# A nanobody against a Bacillales rhodanese-related sulfurtransferase

The target, a rhodanese-related sulfurtransferase from Bacillales, possibly one domain of it: MDILNWLEHWFHNNCNGDWEHCHGIRIGTLDNPGWCVEISLFETYLEDSPFRNVKIERSNDDWIHCTAEDNVFKGYGGVKNLEEILNIFRKWASG

The starting nanobody: QVQLQESGGGLVQAGGSLRLSCAGSGRLSDINVMAWFRQAPGKEREFVSSIWWSNGRTVYRDSVKGRFTIARDNAANAVYLQMNSLKPEDTAVYYCAAYDGEEALTYWGQGTQVTVSS

Folding the sequences together gives this model.
């Protein structure tokens, strides 16, 4: 399954009329430039689950920093790293 | 294909206990997390507790921490929810869920009614 379809299914599975209104997923851009991904873990099966932080720096334009502190997955990366960030989340969420 | 069957629901007085069971069958090797959800009349379905199948790590919603315990029995392909110190607010249909994380699929049981009287 491709990563966007996987993310849509994961999101839909957590929708209950309230979670997607109060929490949800945010994907945006950084001024550096780059990508910012924030995914709420509250009231999901990932709540309070351990995450090994990811820090990959290959160049000024190719880098990834991922954490899961305070029940929010936060992925930051360079202009070409969006899919890679999302796959890091998928891998962790799939165990 | 995964099939889930809940049991153990019923009527209990406040302060009492119940133990719910969820028996799974089918392709359980693809399942990474088992969970309990509940839904009261007129309310949205809400997460109660989950357990990672491989290592037994557990998660609980705040309102049930210290009162509910989720456990697994790998030999029986089952998960249990021990519910102690029950309150009227715990009244709901309780659903067992199984997650296939690689396919992002959720399988649901049919539900078992728990009613807590004052």
């Amino acid at each position: 399954m491709d990563i966007l379809n996987w993310l849509e299914h994961w999101f839909h599975n957590n929708c209950n009329g309230d979670w997607e209104h109060c929490h949800g997923i945010r994907i945006g851009t950084l001024d550096n430039p780059g990508w910012c991904v924030e995914i709420s873990l509250f009231e999901t099966y990932l709540e309070d689950s351990p995450f090994r932080n990811v820090k990959i720096e290959r160049s000024n334009d190719d880098w990834i920093h991922c954490t899961a502190e305070d029940n929010v997955f936060k992925g930051y990366g360079g202009v070409k790293n969006l899919e890679e960030i999302l796959n890091i989340f998928r891998k962790w969420a799939s165990g | 294909q995964v099939q889930l069957q809940e049991s153990g629901g019923g009527l209990v007085q406040a302060g009492g206990s119940l133990r719910l069971s969820c028996a799974g069958s089918g392709r359980l090797s693809d399942i990474n997390v088992m969970a309990w959800f509940r839904q009261a009349p007129g309310k949205e379905r809400e997460f109660v507790s989950s357990i990672w199948w491989s290592n037994g790590r557990t998660v609980y919603r705040d309102s049930v921490k210290g009162r509910f315990t989720i456990a697994r029995d790998n030999a029986a392909n089952a998960v249990y929810l021990q519910m102690n110190s029950l309150k009227p607010e715990d009244t709901a249909v309780y659903y067992c869920a199984a997650y296939d994380g690689e396919e992002a699929l959720t399988y649901w049981g049919q539900g078992t009614q728990v009613t807590v009287s004052s």

The site takes in the target's helical residues between Trp6 and Asn14 and between Arg90 and Ser94, along with loop residues including Glu43 to Pro50 and Gly95. Numbering runs sequentially along each chain and follows no antibody scheme.

Nothing here is measured in a laboratory: a model computes the structures and judges each effect from the predicted interface. Every trial alters one nanobody residue in the best design so far, initially the starting sequence, which the model cannot place reliably on the target.

## 1. p.Ser50Gln

With p.Ser50Gln in CDR2, the nanobody is predicted to bind worse. Glutamine is longer than serine and needs more room, but neither version docks convincingly, so no contact explains the loss.

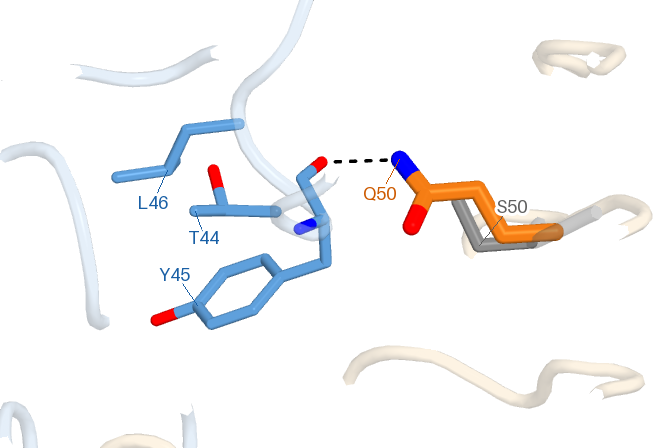
Close-up of p.Ser50Gln with target Thr44, Tyr45 and Leu46, the old side chain in gray, the new in orange and target residues in blue. Throughout, dashed lines are the polar contacts of just the one model drawn; the text counts only contacts that most of the models share.

## 2. p.Val33Ala

The CDR1 change p.Val33Ala is predicted to weaken binding. It trims a branched hydrophobic side chain to a methyl group. Placement is uncertain before and after, so lost packing is only a guess.

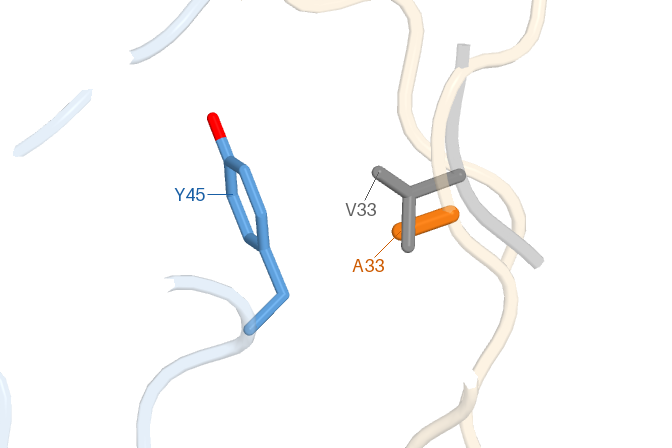
p.Val33Ala beside target Tyr45.

## 3. p.Leu105Phe

In CDR3, p.Leu105Phe gives a design predicted to bind worse. A bulkier aromatic ring replaces leucine without settling the nanobody's position, and the cause remains unknown.

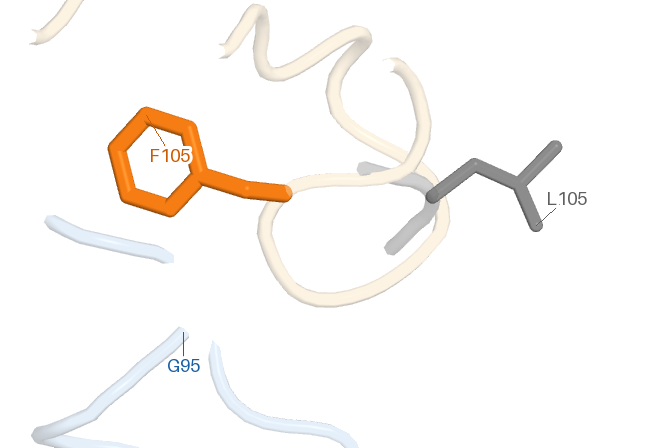
p.Leu105Phe and target Gly95, with the old binder laid onto the new pose.

## 4. p.Thr106Glu

The neighbouring change, p.Thr106Glu, is predicted to bind better and is carried forward. The nanobody now takes up a well-defined position, with Glu106 resting against target Asn13. Glutamate's longer reach may help it meet this polar helix residue, although one contact hardly explains why the whole complex settles.

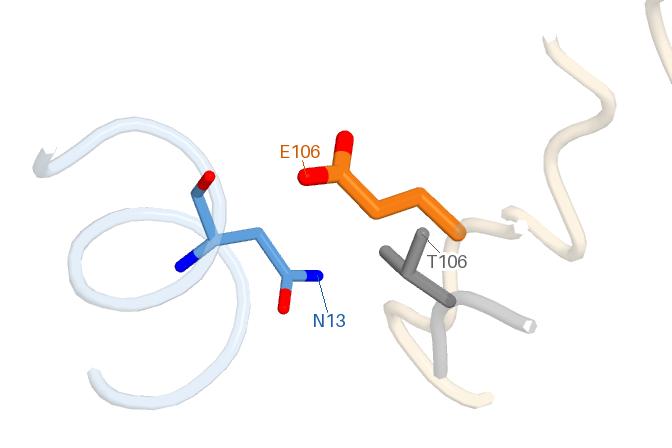
p.Thr106Glu next to target Asn13.

## 5. p.Ala104Asn

Introducing p.Ala104Asn into CDR3 yields a design predicted to bind far worse. Ala104 nestles against target Trp6, His9 and Trp10, while its backbone hydrogen-bonds to Asn13. With asparagine, the docking becomes unreliable. A methyl group probably fits among these rings where a larger, polar amide cannot.

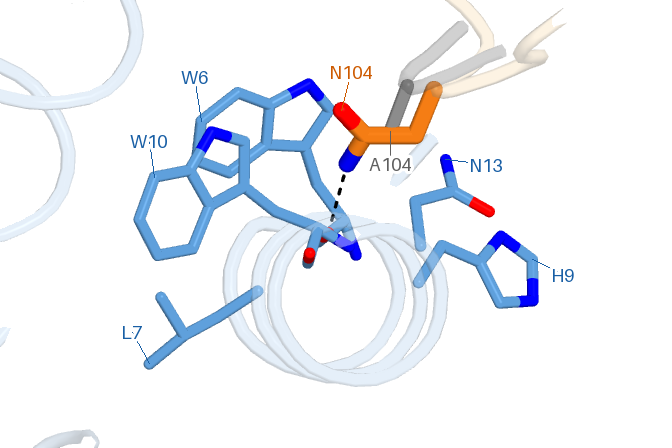
p.Ala104Asn among target Trp6, His9, Trp10 and Asn13.

## 6. p.Asn32Val

After p.Asn32Val in CDR1, predicted binding is much worse. Asn32 hydrogen-bonds to the backbone of target Ala93 and Ser94 and lies against Ser94. Valine's side chain cannot form hydrogen bonds, which plausibly explains why the variant finds no dependable position.

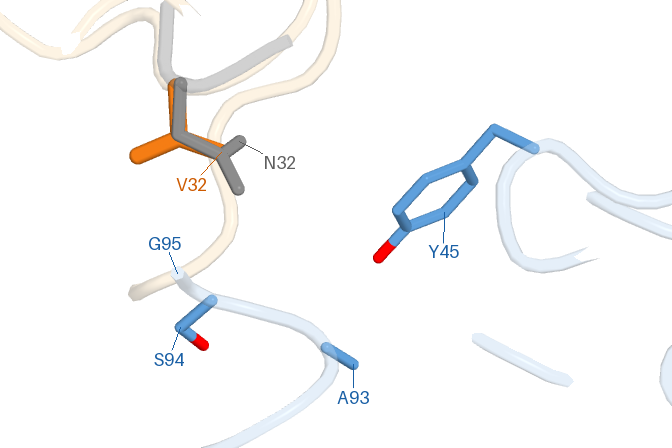
p.Asn32Val with target Tyr45, Ala93, Ser94 and Gly95.

## 7. p.Glu102Asn

The CDR3 change p.Glu102Asn is also predicted to bind far worse. Glu102 is linked to target Arg90 by a backbone hydrogen bond, and the asparagine variant loses its defined placement. Asparagine is shorter and uncharged, but a backbone bond could in principle survive that swap, so the contact leaves the loss unexplained.

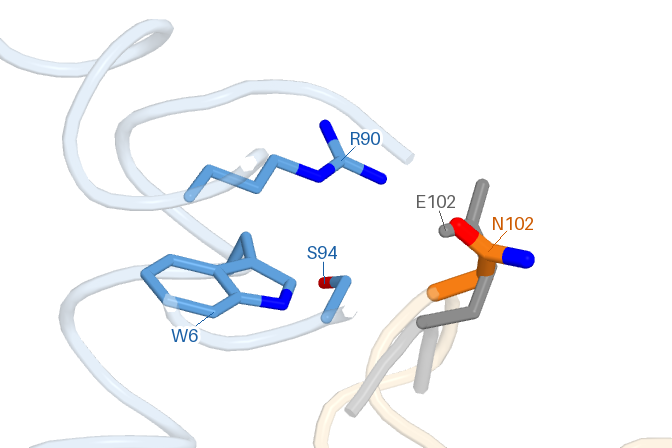
p.Glu102Asn near target Trp6, Arg90 and Ser94.

## 8. p.Trp52Met

Predicted binding falls steeply with p.Trp52Met in CDR2. Trp52 spans target Tyr45, Leu46 and Gly95, touching two segments far apart in sequence. Methionine is hydrophobic too, but slender and flexible, and the model can no longer place the binder with confidence. The broad, rigid indole ring seems to matter.

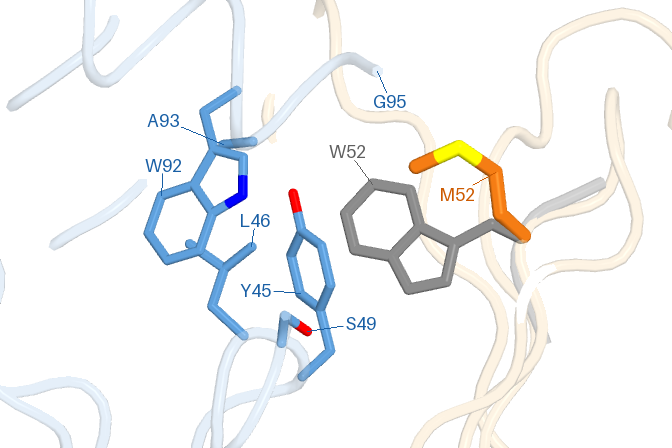
p.Trp52Met with target Tyr45, Leu46 and Gly95, the variant laid onto the earlier design's pose.

## 9. p.Val33Leu

Back in CDR1, p.Val33Leu is predicted to bind far worse. Val33 sits against target Tyr45, whereas the leucine variant has no trustworthy fit. Since alanine also fares poorly, this spot appears to call for valine's particular size and shape.

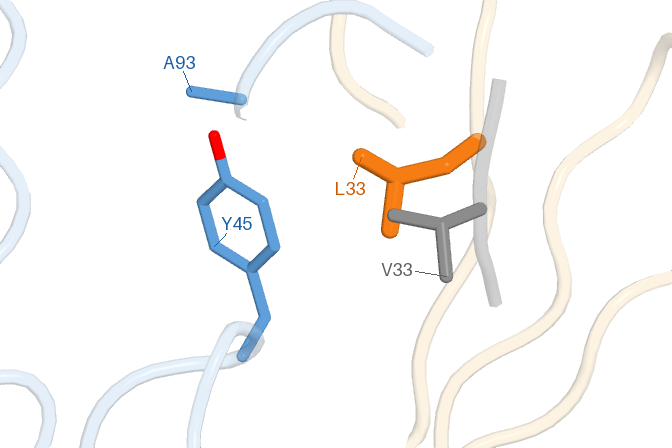
p.Val33Leu beside target Tyr45 and Ala93.

## 10. p.Gly101Ser

With p.Gly101Ser in CDR3, the design is predicted to bind worse. Gly101 makes backbone hydrogen bonds with target Trp6 and Ser94, and serine leaves the docking in doubt. Lacking a side chain, glycine may permit a close approach or a backbone turn that serine resists.

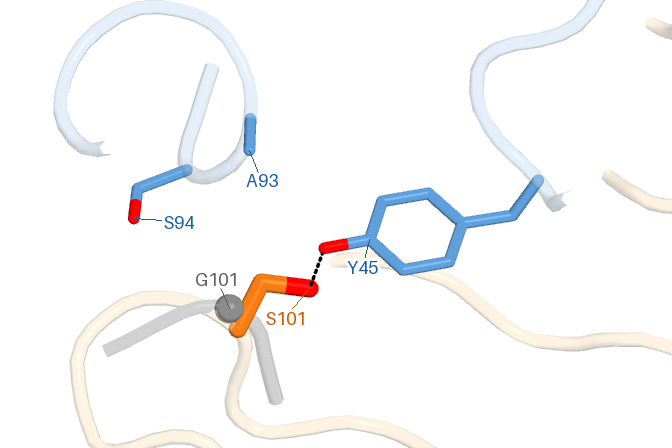
p.Gly101Ser near target Tyr45, Ala93 and Ser94.

## 11. p.Trp52Tyr

The aromatic exchange p.Trp52Tyr is predicted to bind much worse. Tryptophan's contacts with target Tyr45, Leu46 and Gly95 give way to an uncertain placement. Aromatic character alone appears insufficient, perhaps because tyrosine's single ring covers less surface and carries a polar hydroxyl.

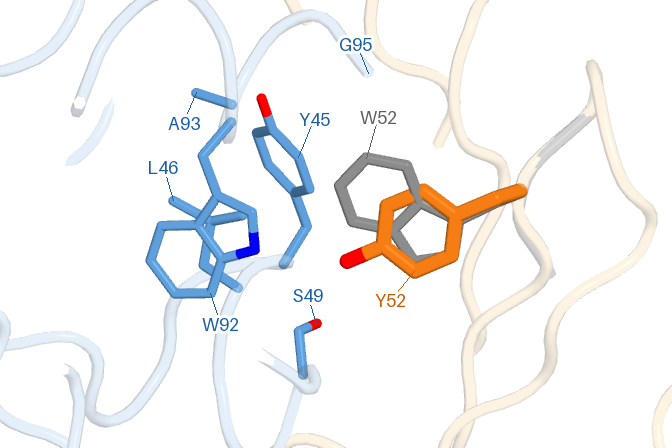
p.Trp52Tyr with target Tyr45, Leu46 and Gly95, the variant superposed on the earlier design's pose.

## 12. p.Tyr99Val

In CDR3, p.Tyr99Val is predicted to bind better, and it joins Glu106 in the best design so far. Valine keeps tyrosine's contact with target Tyr45, and the nanobody's framework residue Phe37 now touches that ring as well. The smaller side chain may let Tyr45 settle closer to the body of the nanobody.

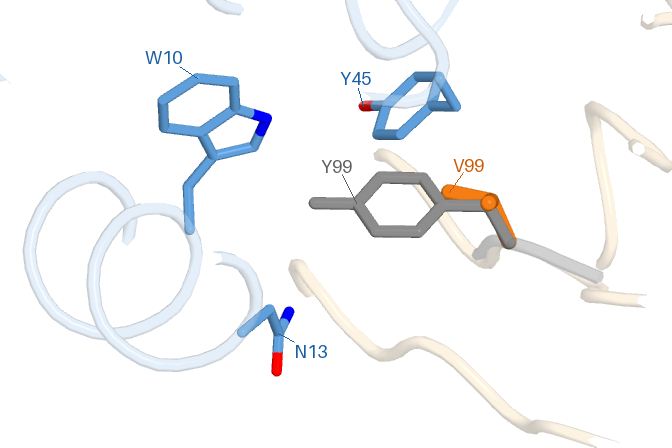
p.Tyr99Val with target Trp10, Asn13 and Tyr45.

## 13. p.Glu102Tyr

The design carrying p.Glu102Tyr is predicted to bind about as well as before, and glutamate stays. Glu102 has its backbone hydrogen bond to target Arg90 and now also touches Ser94. Tyrosine instead leans on Arg90, with backbone hydrogen bonds to Trp6, Arg90 and Ser94, yet the extra links bring no net gain.

Negative charge therefore seems dispensable here. Glutamate and tyrosine both reach further than asparagine, which may be the relevant difference.

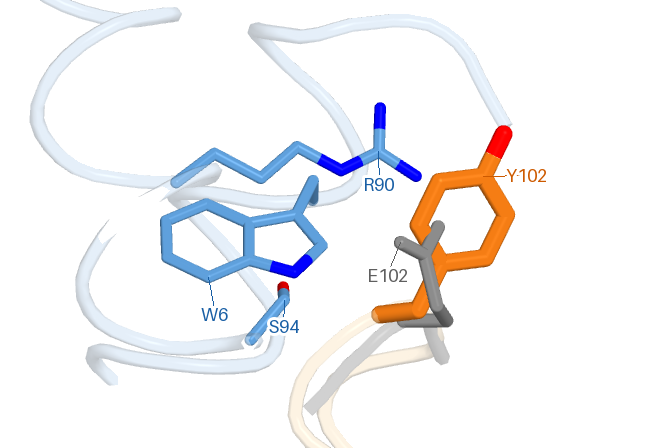
p.Glu102Tyr among target Trp6, Arg90 and Ser94.

## 14. p.Arg57Lys

Predicted binding is essentially unchanged by p.Arg57Lys in CDR2, and the change is not kept. Both long, positive side chains lie against target Pro50. The contact probably relies on their hydrocarbon stems more than on their charged tips.

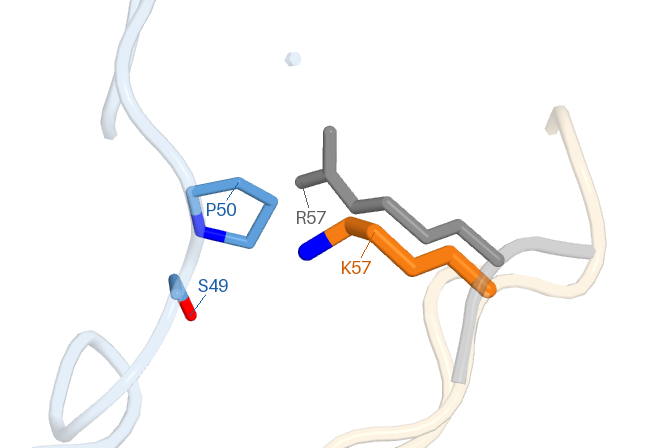
p.Arg57Lys beside target Ser49 and Pro50.

## 15. p.Trp52Arg

With p.Trp52Arg, the nanobody is predicted to bind far worse. The model again loses the arrangement in which tryptophan covers target Tyr45, Leu46 and Gly95. Arginine is large, but flexible and charged, and like methionine and tyrosine it presumably cannot reproduce the indole's wide, mostly nonpolar face.

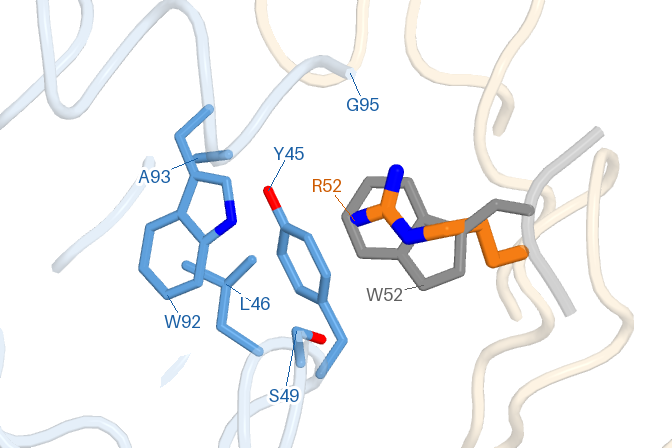
p.Trp52Arg with target Tyr45, Leu46 and Gly95.

## 16. p.Leu105Glu

The CDR3 change p.Leu105Glu is predicted to bind better and is retained alongside Val99 and Glu106. Leucine only grazes target Asn13, and glutamate brushes both His9 and Asn13. Elsewhere, the nanobody's Trp52 gains a contact with target Ala93.

Such light contacts explain little. Together with the phenylalanine result, they suggest an exposed edge where a water-friendly side chain is more comfortable than a hydrophobic one.

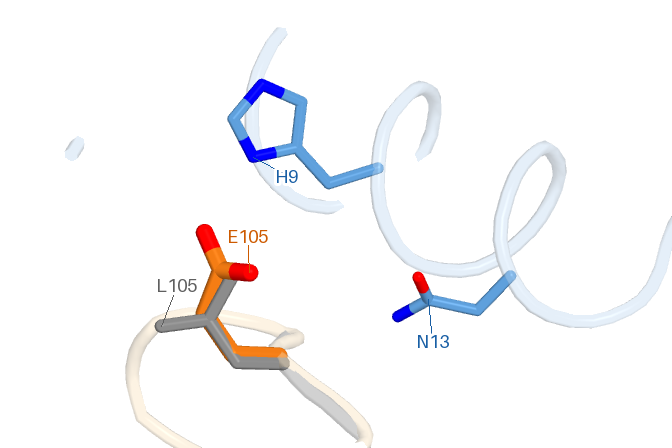
p.Leu105Glu near target His9 and Asn13.

## 17. p.Val33Trp

For p.Val33Trp, the prediction is much worse binding. Valine's contact with target Tyr45 is replaced by no reliable docking at all. Tryptophan probably overfills a space that even leucine does not suit and that alanine may leave partly empty.

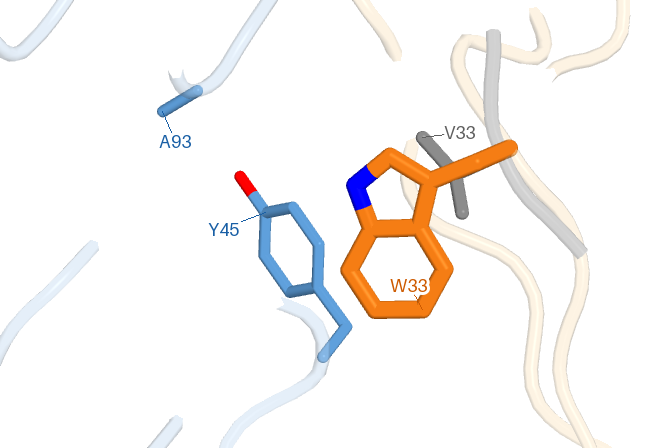
p.Val33Trp with target Tyr45 and Ala93, the variant laid onto the earlier design's pose.

## 18. p.Arg57Leu

In CDR2, p.Arg57Leu is predicted to bind better and is kept. Leucine rests on target Pro50 as arginine does, and the gain comes even though the nanobody's Trp52 loses its contact with target Ala93. Given that lysine makes no difference, an uncharged hydrocarbon seems a better partner for the nonpolar proline ring than either basic residue.

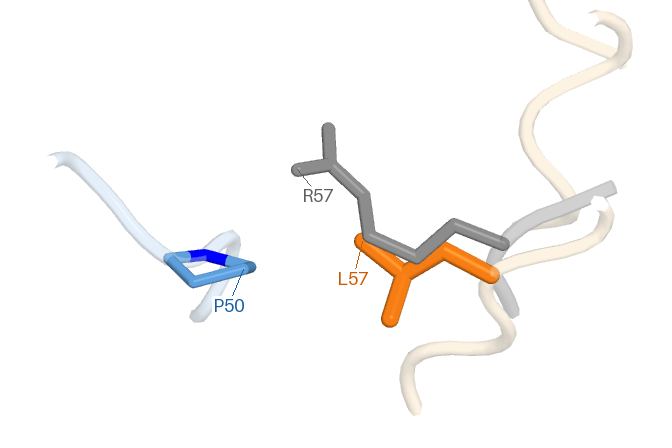
p.Arg57Leu against target Pro50.

## The resulting design

The best design overall combines p.Arg57Leu, p.Tyr99Val, p.Leu105Glu and p.Thr106Glu. It has a confidently modelled interface and is predicted to bind far better than the starting nanobody.

Its sequence: QVQLQESGGGLVQAGGSLRLSCAGSGRLSDINVMAWFRQAPGKEREFVSSIWWSNGLTVYRDSVKGRFTIARDNAANAVYLQMNSLKPEDTAVYYCAAVDGEEAEEYWGQGTQVTVSS

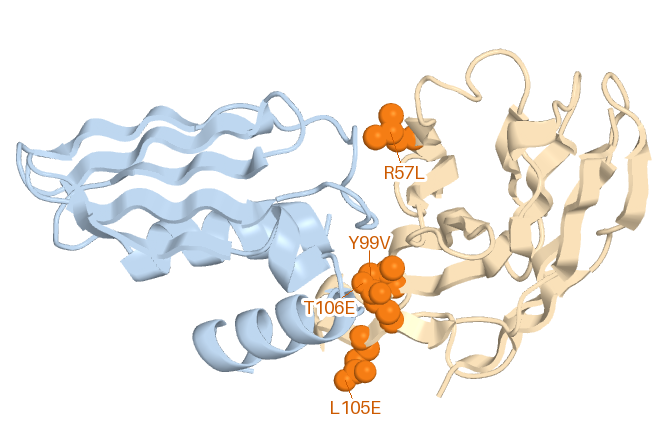
The whole final complex, with the target in pale blue, the binder in pale orange and side chains that differ from the start as orange spheres.

## What this target wants from a binder

The predictions favor shape-matched hydrophobic packing around target Tyr45, supplied by the binder's Val33, Phe47, Trp52 and Val99. Tryptophan at 52, which also reaches target Leu46 and Gly95, and valine at 33 outperform every replacement tried. Further along the target loop, Pro50 prefers a leucine at binder position 57, while binder Val59 covers Asp48 and Ser49.

Around the target's Arg90 to Ser94, the modelled grip relies on hydrogen bonds involving the backbone. It favors the binder's polar Asn32, the minimal Gly101 and a far-reaching residue at 102, either glutamate or tyrosine. Against target Trp6, His9 and Trp10, the small Ala104 is preferred, followed by glutamates at 105 and 106 near target Asn13.

The predictions argue against enlarging binder positions 33, 101 or 104, removing the amide at 32, placing asparagine at 102 or giving up Trp52. Gains from glutamate at some positions do not justify adding negative charge everywhere: the binder's framework Glu44 already lies close to target Asp18 and Glu43, a possible repulsion that remains untested.